User: The target is the addiction module toxin RelE from Desulfovibrionaceae: MSANEQKIIWVGSSKKDLRNQPLEVVQAVGYSLHVAQQGGCPENSEAFGQGGSGVMEISVDCKTDTYRTMYVAKLTKGVYVLHSFQKKSKKGKSTPKAEIDKVKARYKEAVDYDMK

The starting design is a 78-residue minibinder: SLDKLTVKQMQAIFLKKASESKKAARIIMRLFRKVQARVRAKAKREGDKKVLAQIKKLMPLIGEFVVENMKDNDDDDQ

Folding the sequences together gives this model.
């Protein structure tokens, strides 16, 4: 790991959930994670203040749907992908509580794993 | 040497090695990502729009590789 490239660590079902999304979403999110692995900030990401310190949200639009992927890259063992989901909402600006709760739980799992 | 490869040459090398084995494809893609990062950084510093456009065409391939996580035992230390 000589190029400062961090590993990807998939928490819970986050990998499976992302892989089930449309191919163009998978490709866009994967490239954003590639940028994060190199210590950069993906252009389609922003801070997600409800999931834990340093949690970032990648947003990708595909047709009429928005796909969100939450990750944290400030930990020591790698880039942790916490949650990936489709937001089907004609009114949808806010993240549903169930998704936020999942991000919070998996953030705690990631921090606990990173400390070992 | 690797700094001299064009985007098209990098893509051709990956496709050739991917047809040979999954392990070879993983090794080549790992190297390819590092070379791509250096080439992109140089092109941005120099304002080389042609090279940046070529890099953009490779982004889906890189993205798909990251998500598919073609594991190598030497790299799996989670």
């Amino acid at each position: 790991m000589s190029a400062n490239e961090q590993k990807i660590i998939w928490v819970g079902s986050s990998k499976k959930d992302l892989r089930n999304q449309p191919l163009e979403v998978v490709q866009a999110v994967g490239y954003s994670l590639h940028v994060a692995q190199q210590g950069g900030c993906p252009e389609n990401s922003e801070a997600f203040g409800q999931g834990g310190s340093g949690v970032m949200e990648i947003s990708v639009d595909c047709k009429t749907d928005t796909y969100r992927t939450m990750y944290v890259a400030k930990l020591t063992k790698g880039v942790y992908v916490l949650h990936s989901f489709q937001k089907k909402s004609k009114k949808g600006k806010s993240t549903p509580k169930a998704e936020i709760d999942k991000v919070k739980a998996r953030y705690k799992e990631a921090v606990d794993y990173d400390m070992k | 040497s690797l700094d001299k490869l064009t985007v098209k040459q990098m893509q051709a090398i990956f496709l050739k090695k991917a047809s040979e084995s999954k392990k070879a494809a993983r090794i080549i893609m790992r190297l390819f990502r590092k070379v791509q990062a250096r080439v992109r950084a140089k092109a941005k510093r120099e304002g080389d729009k042609k090279v940046l456009a070529q890099i953009k065409k490779l982004m889906p391939l890189i993205g798909e590789f990251v998500v598919e996580n073609m594991k190598d035992n030497d790299d799996d230390d989670q």

How does it sit on the toxin?

Reply: The structures and all changes in binding here come from computation, not measurement. The binder uses its second and third helices. On the third, Val67 nestles among target Trp10, Leu18, Arg19 and Val26, while Met59, Ile62 and Val66 cover the target helix bearing Gly30, Tyr31 and His34. Binder Glu64 and Glu68 add polar links to target Gln27 and Arg19. From the second helix, Arg33 and Gln36 both hydrogen-bond to target His34.

User: What does Pro60Gly do? This proline, in the binder's third helix, rests against target Gln27.

Reply: Predicted affinity rises sharply, and the variant becomes the current lead. Gly60 only grazes Gln27, but the pose shifts: binder Arg30 takes over Arg33's salt bridge to target Glu5, and binder Met29 replaces Arg33 against target His34. Proline lacks the backbone NH used in helical hydrogen bonds, so removing it may let the helix settle better.

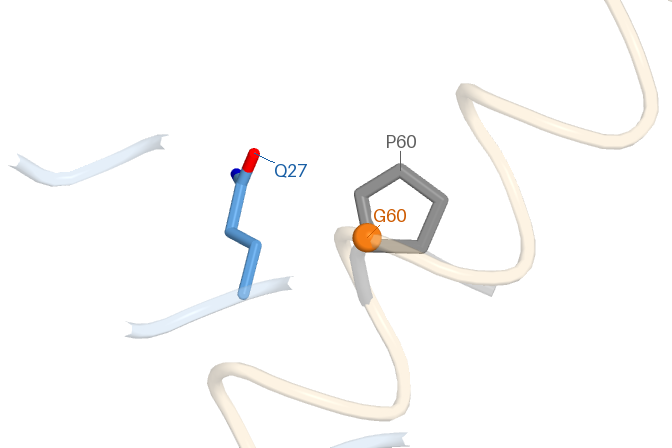
Pro60Gly beside target Gln27, with the old side chain gray, the new one orange and the target blue. Only one of the repeated predictions is pictured each time, with dashes for its possible hydrogen bonds; the discussion ignores those that don't recur across predictions.

User: Its neighbor Met59 lies against target Tyr31. What about Met59Arg?

Reply: Predicted binding is essentially unchanged, so methionine stays. Arg59 still meets Tyr31, as binder Phe32 now does. Arginine's long carbon stem probably stands in for methionine.

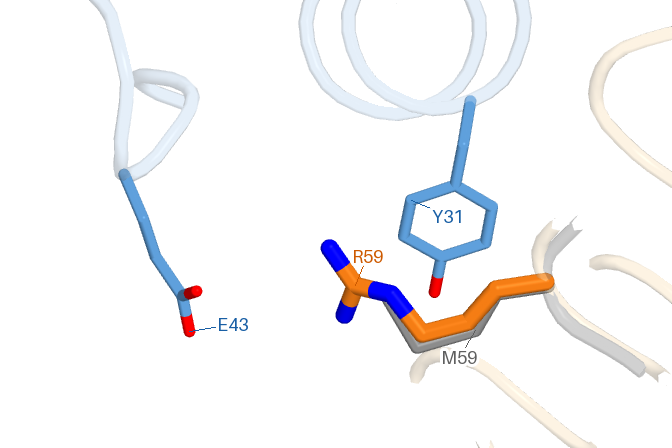
Met59Arg with target Tyr31 and Glu43.

User: And Arg30Lys/Asp74Pro? Arg30, in the second helix, pairs with target Glu5, and loop residue Asp74 touches target Lys7.

Reply: The predicted effect is neutral, and neither is kept. Lys30 touches Glu5 without a salt bridge, Pro74 has no lasting contact, and binder Val66 leaves target His34. The lost contacts seem to matter little in sum.

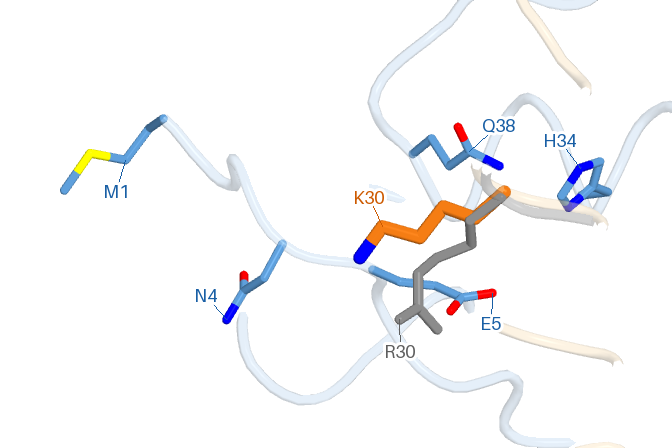
Arg30Lys with target Met1, Asn4, Glu5, His34 and Gln38.

User: How does Met59Ile fare against target Tyr31?

Reply: Predicted affinity holds level, and the current lead stands. Isoleucine keeps the contact, suggesting that the ring accepts a branched neighbor as readily as a straight one.

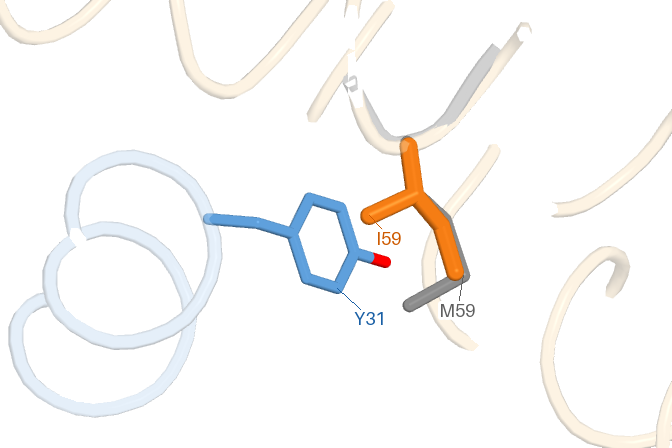
Met59Ile beside target Tyr31.

User: Arg40, in the second helix, forms a salt bridge with target Glu43. What happens with Arg40Lys?

Reply: The variant is predicted to bind about as tightly and is set aside. Lysine keeps the charge but hardly reaches Glu43. The bridge may be worth little, as is common when water competes for both charges.

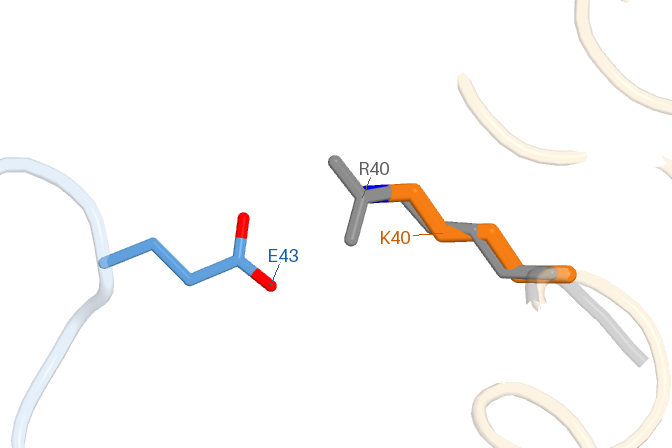
Arg40Lys with target Glu43.

User: What of Ile62Trp/Gly63Gln in the third helix? Ile62 leans on target Tyr31 and His34, and Gly63 skims target Val26, Gln27, Gly30 and Tyr31.

Reply: This is expected to be a far weaker binder and is dropped. It cannot be placed reliably on the target, so its contacts are unknown. Both substitutions add bulk where the helices run close together, and either or both could force them apart.

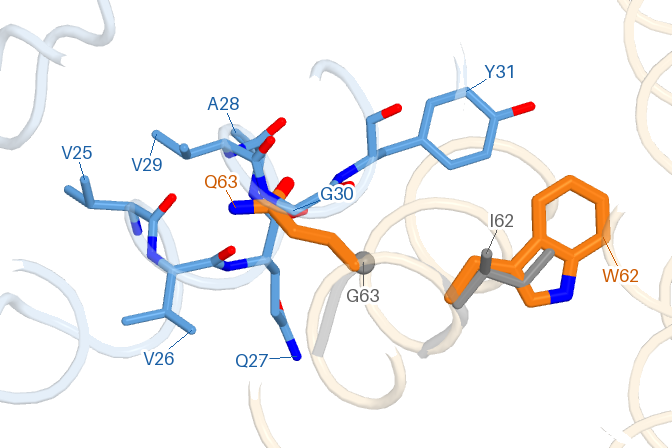
Ile62Trp/Gly63Gln laid onto the earlier design's pose, with target residues Val25 through Tyr31.

User: In the current lead, Arg33 lies along target Val35 and Gln38 and hydrogen-bonds to the latter. What does Arg33Tyr give?

Reply: Predicted binding is improved, making this the current lead. Tyr33 covers the same residues without the hydrogen bond, while binder Val66 loses touch with target His34. A flat, fairly rigid ring may suit the partly nonpolar patch better than a flexible, charged chain.

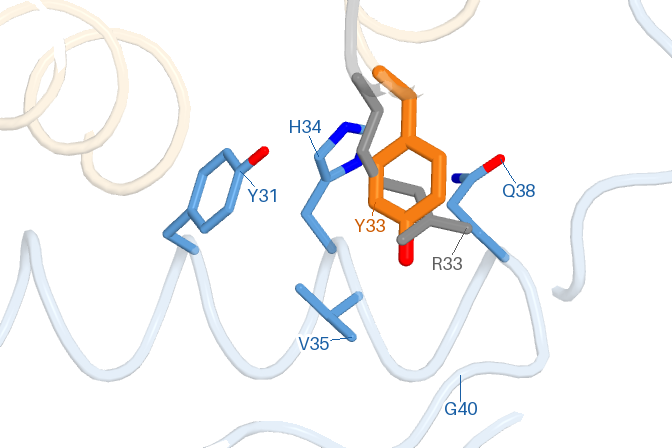
Arg33Tyr with target Tyr31, His34, Val35, Gln38 and Gly40.

User: Binder Gly60 only brushes target Gln27. How about Gly60Gln?

Reply: There is no real change in predicted affinity, and glycine remains. Gln60 makes fuller contact with Gln27 to no evident benefit. That suggests the earlier gain came from losing proline more than from any special property of glycine.

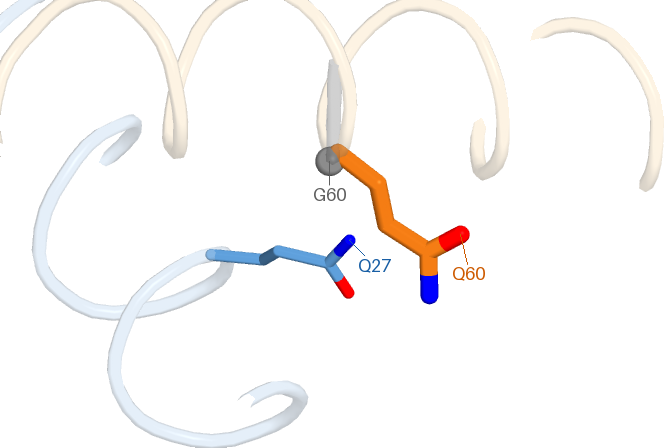
Gly60Gln beside target Gln27.

User: Leu31, in the second helix, has no consistent contact with the target. What does Leu31Ile do?

Reply: The variant is predicted to bind more weakly, so leucine stays. Ile31 makes no consistent contact either, and binder Tyr33 gains one with target His34, which does not explain the loss. Isoleucine branches close to the backbone and might disturb the helix or the binder's own packing.

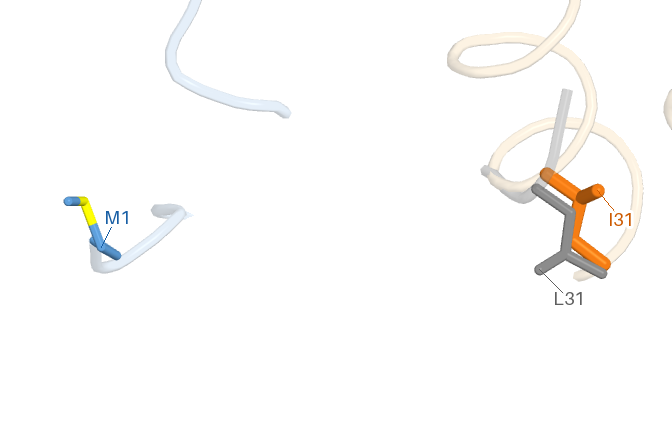
Leu31Ile with target Met1.

User: And Glu68Leu, where the third helix makes a salt bridge to target Arg19?

Reply: Predicted binding stays much the same, and the substitution is not adopted. Leu68 rests against target Arg19 and Val26, while binder Val67 slips off target Trp10. New nonpolar contact may roughly repay what is lost.

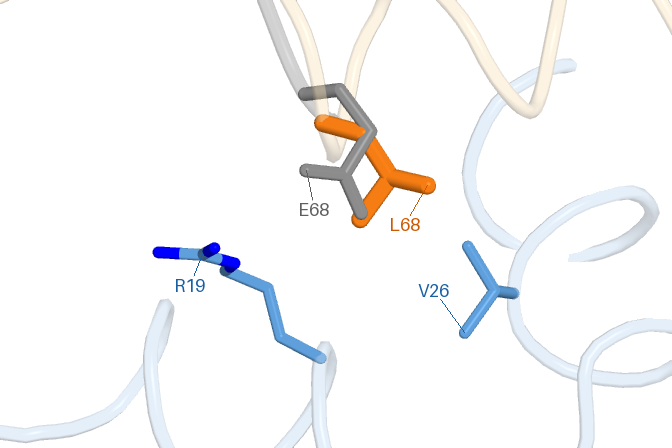
Glu68Leu with target Arg19 and Val26.

User: What comes of Met59Phe/Val67Ala? Met59 touches target Tyr31, and Val67 sits among target Trp10, Leu18, Arg19 and Val26.

Reply: Predicted affinity falls steeply, and the current lead stands. Phe59 still meets Tyr31, but Ala67 scarcely reaches the pocket's walls. Binder Glu68 also loses its bridge to target Arg19 and gains a backbone hydrogen bond with target Lys15. An underfilled hydrophobic pocket is a plausible cause, though this trial does not separate the two substitutions.

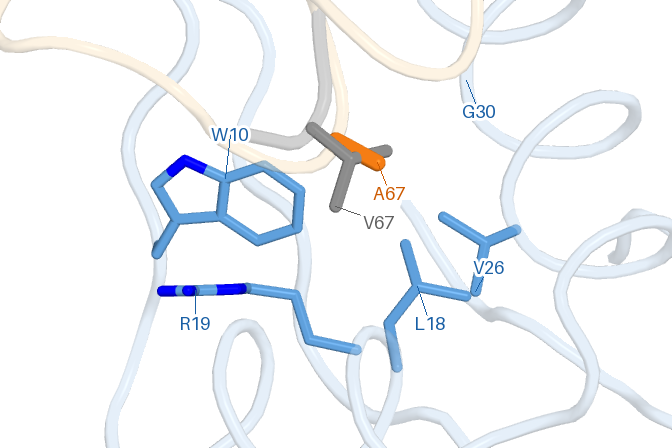
Val67Ala with target Trp10, Leu18, Arg19, Val26 and Gly30.

User: How does Gln36Ile/Lys71Gly do? Gln36 hydrogen-bonds to target Tyr31, and loop residue Lys71 grazes target Ile8.

Reply: The predicted effect is positive, and both pass into the current lead. Ile36 only brushes Tyr31, Gly71 lightly touches target Ile8 and Trp10, and binder Met29 loses a backbone hydrogen bond with target His34. These contacts do not account for the gain. A more flexible loop or a less polar neighbor for Tyr31 might help, but neither substitution is tested alone.

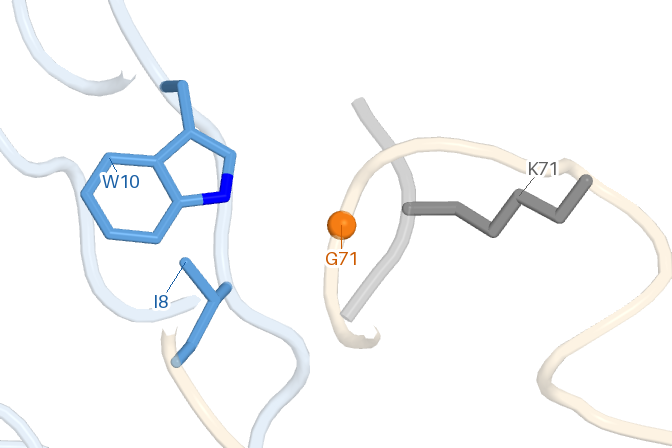
Lys71Gly with target Ile8 and Trp10.

User: Asp77, in the binder's tail, has no steady partner on the target. What about Asp77Asn?

Reply: Predicted binding is unchanged, and aspartate is retained. Asn77 finds no partner either, so this charge is probably too remote to matter.

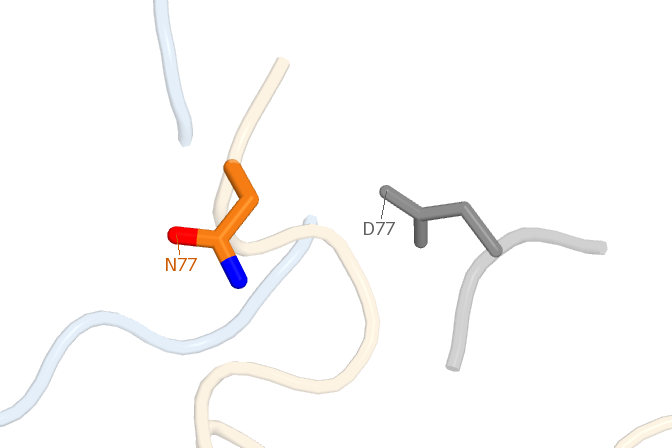
Asp77Asn, with the old binder laid onto the new pose and no target residue near enough to draw.

User: Lys44, in the second helix, just reaches target Glu43. What follows from Lys44Glu?

Reply: Expected affinity hardly moves, leaving the current lead in place. Glu44 has no lasting target contact. Like charges repel, but the side chain can presumably point away into water.

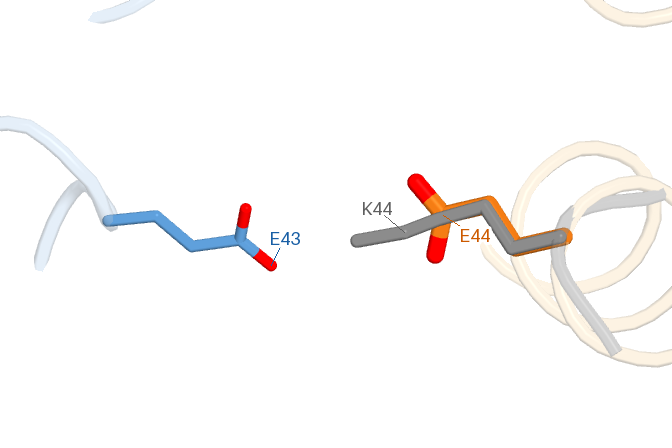
Lys44Glu with target Glu43.

User: Binder Arg30 now touches target Glu5 without a salt bridge. What does Arg30His change?

Reply: The variant is expected to be an equally good binder and is not taken forward. His30 hydrogen-bonds to target Gln38 instead, apparently trading one modest contact for another.

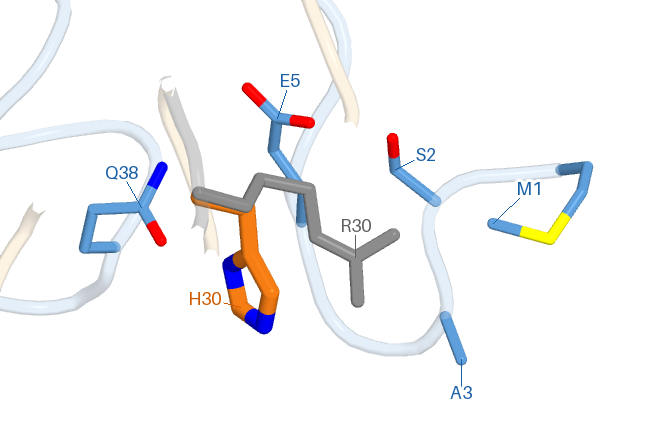
Arg30His with target Met1, Ser2, Ala3, Glu5 and Gln38.

User: In the binder's loop, Asp72 forms a salt bridge with target Lys15. And Asp72Pro?

Reply: The predicted effect is negligible, so Asp72 stays. Pro72 gives up the bridge and settles against target Ile9, which may compensate. Loops also tend to accept proline more easily than helices do.

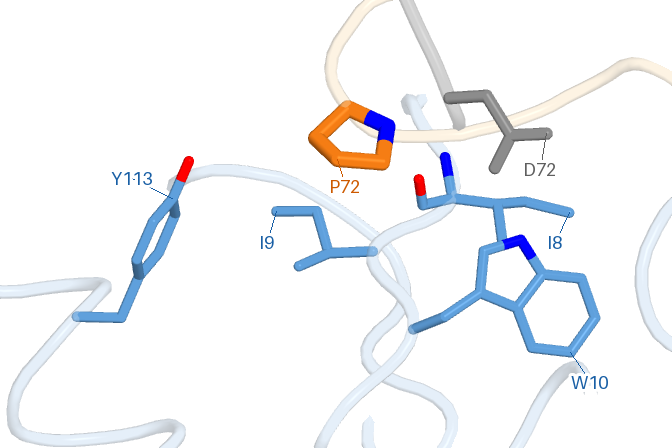
Asp72Pro with target Ile8, Ile9, Trp10 and Tyr113, the old binder laid onto the new pose.

User: What about Arg30Pro/Gly63Arg? Arg30 touches target Glu5, and Gly63 lies lightly over target Val26, Gln27, Gly30 and Tyr31.

Reply: Predicted binding is greatly reduced, and the pair is discarded. No trustworthy arrangement of the complex emerges. Proline could distort the second helix, and arginine may not fit at position 63. Both trials that enlarge Gly63 fare badly, but each carries another substitution that could be responsible.

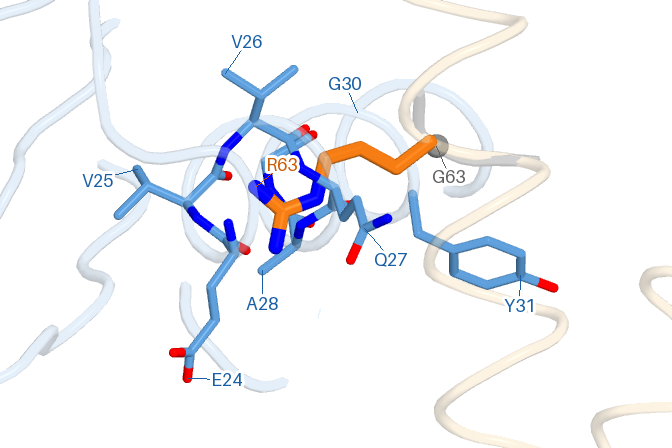
Gly63Arg laid onto the earlier design's pose, with target residues Glu24 through Tyr31.

User: What does Met59Glu do at the contact with target Tyr31?

Reply: Predicted affinity is about the same, and methionine is kept. Glu59 still lies against the ring, and binder Lys44 gains a salt bridge to target Glu43. Since arginine, isoleucine and glutamate all serve, the position seems to need only some carbon surface, whatever the charge.

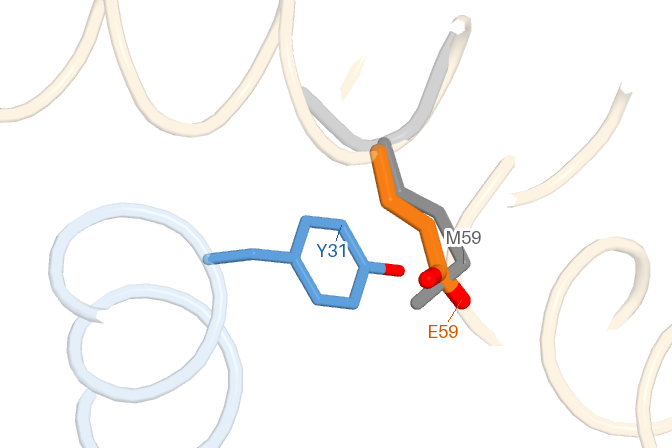
Met59Glu beside target Tyr31.

User: Which design ranks highest overall?

Reply: The one carrying Arg33Tyr/Gln36Ile/Pro60Gly/Lys71Gly. It is predicted to bind far more tightly than the starting design, and its interface is modelled with confidence.

Its sequence is: SLDKLTVKQMQAIFLKKASESKKAARIIMRLFYKVIARVRAKAKREGDKKVLAQIKKLMGLIGEFVVENMGDNDDDDQ

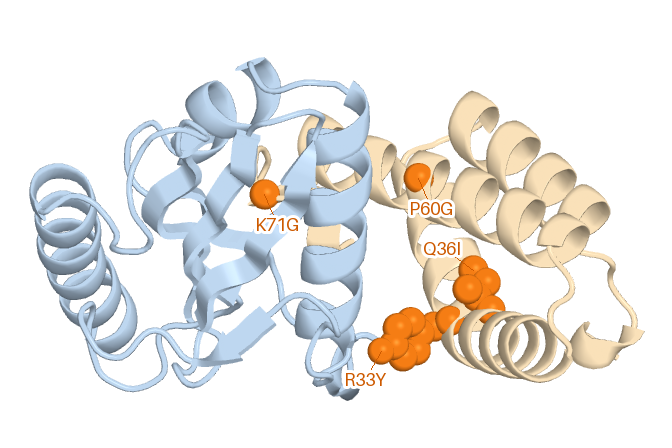
The whole final complex, with the target pale blue, the binder pale orange and the side chains that differ from the start as orange spheres.

User: So what does this target want from a binder?

Reply: The predictions favor a third helix lying close along the target helix around Gly30 and Tyr31. In the best design, binder Val67 fills the pocket of target Trp10, Leu18, Arg19 and Val26, binder Ile62 and Val66 supply medium-sized hydrophobic surfaces, and Gly63 leaves room for the close approach. Support for keeping positions 62, 63 and 67 comes from their contacts and from paired substitutions, so their separate contributions remain uncertain.

On the second helix, the predictions prefer tyrosine to arginine at 33, over target Val35 and Gln38, and leucine to isoleucine at 31. Binder Ile36 and Gly71 are favored as a pair. Position 59 accepts varied side chains, and the salt bridges from binder Arg40, Glu68 and Asp72 can each be given up at little predicted cost.

The predictions argue most clearly against proline at binder position 60, where glycine and glutamine both do well. More tentatively, they argue against proline at 30, extra bulk at 62 and 63, and a side chain at 67 too small to fill its pocket.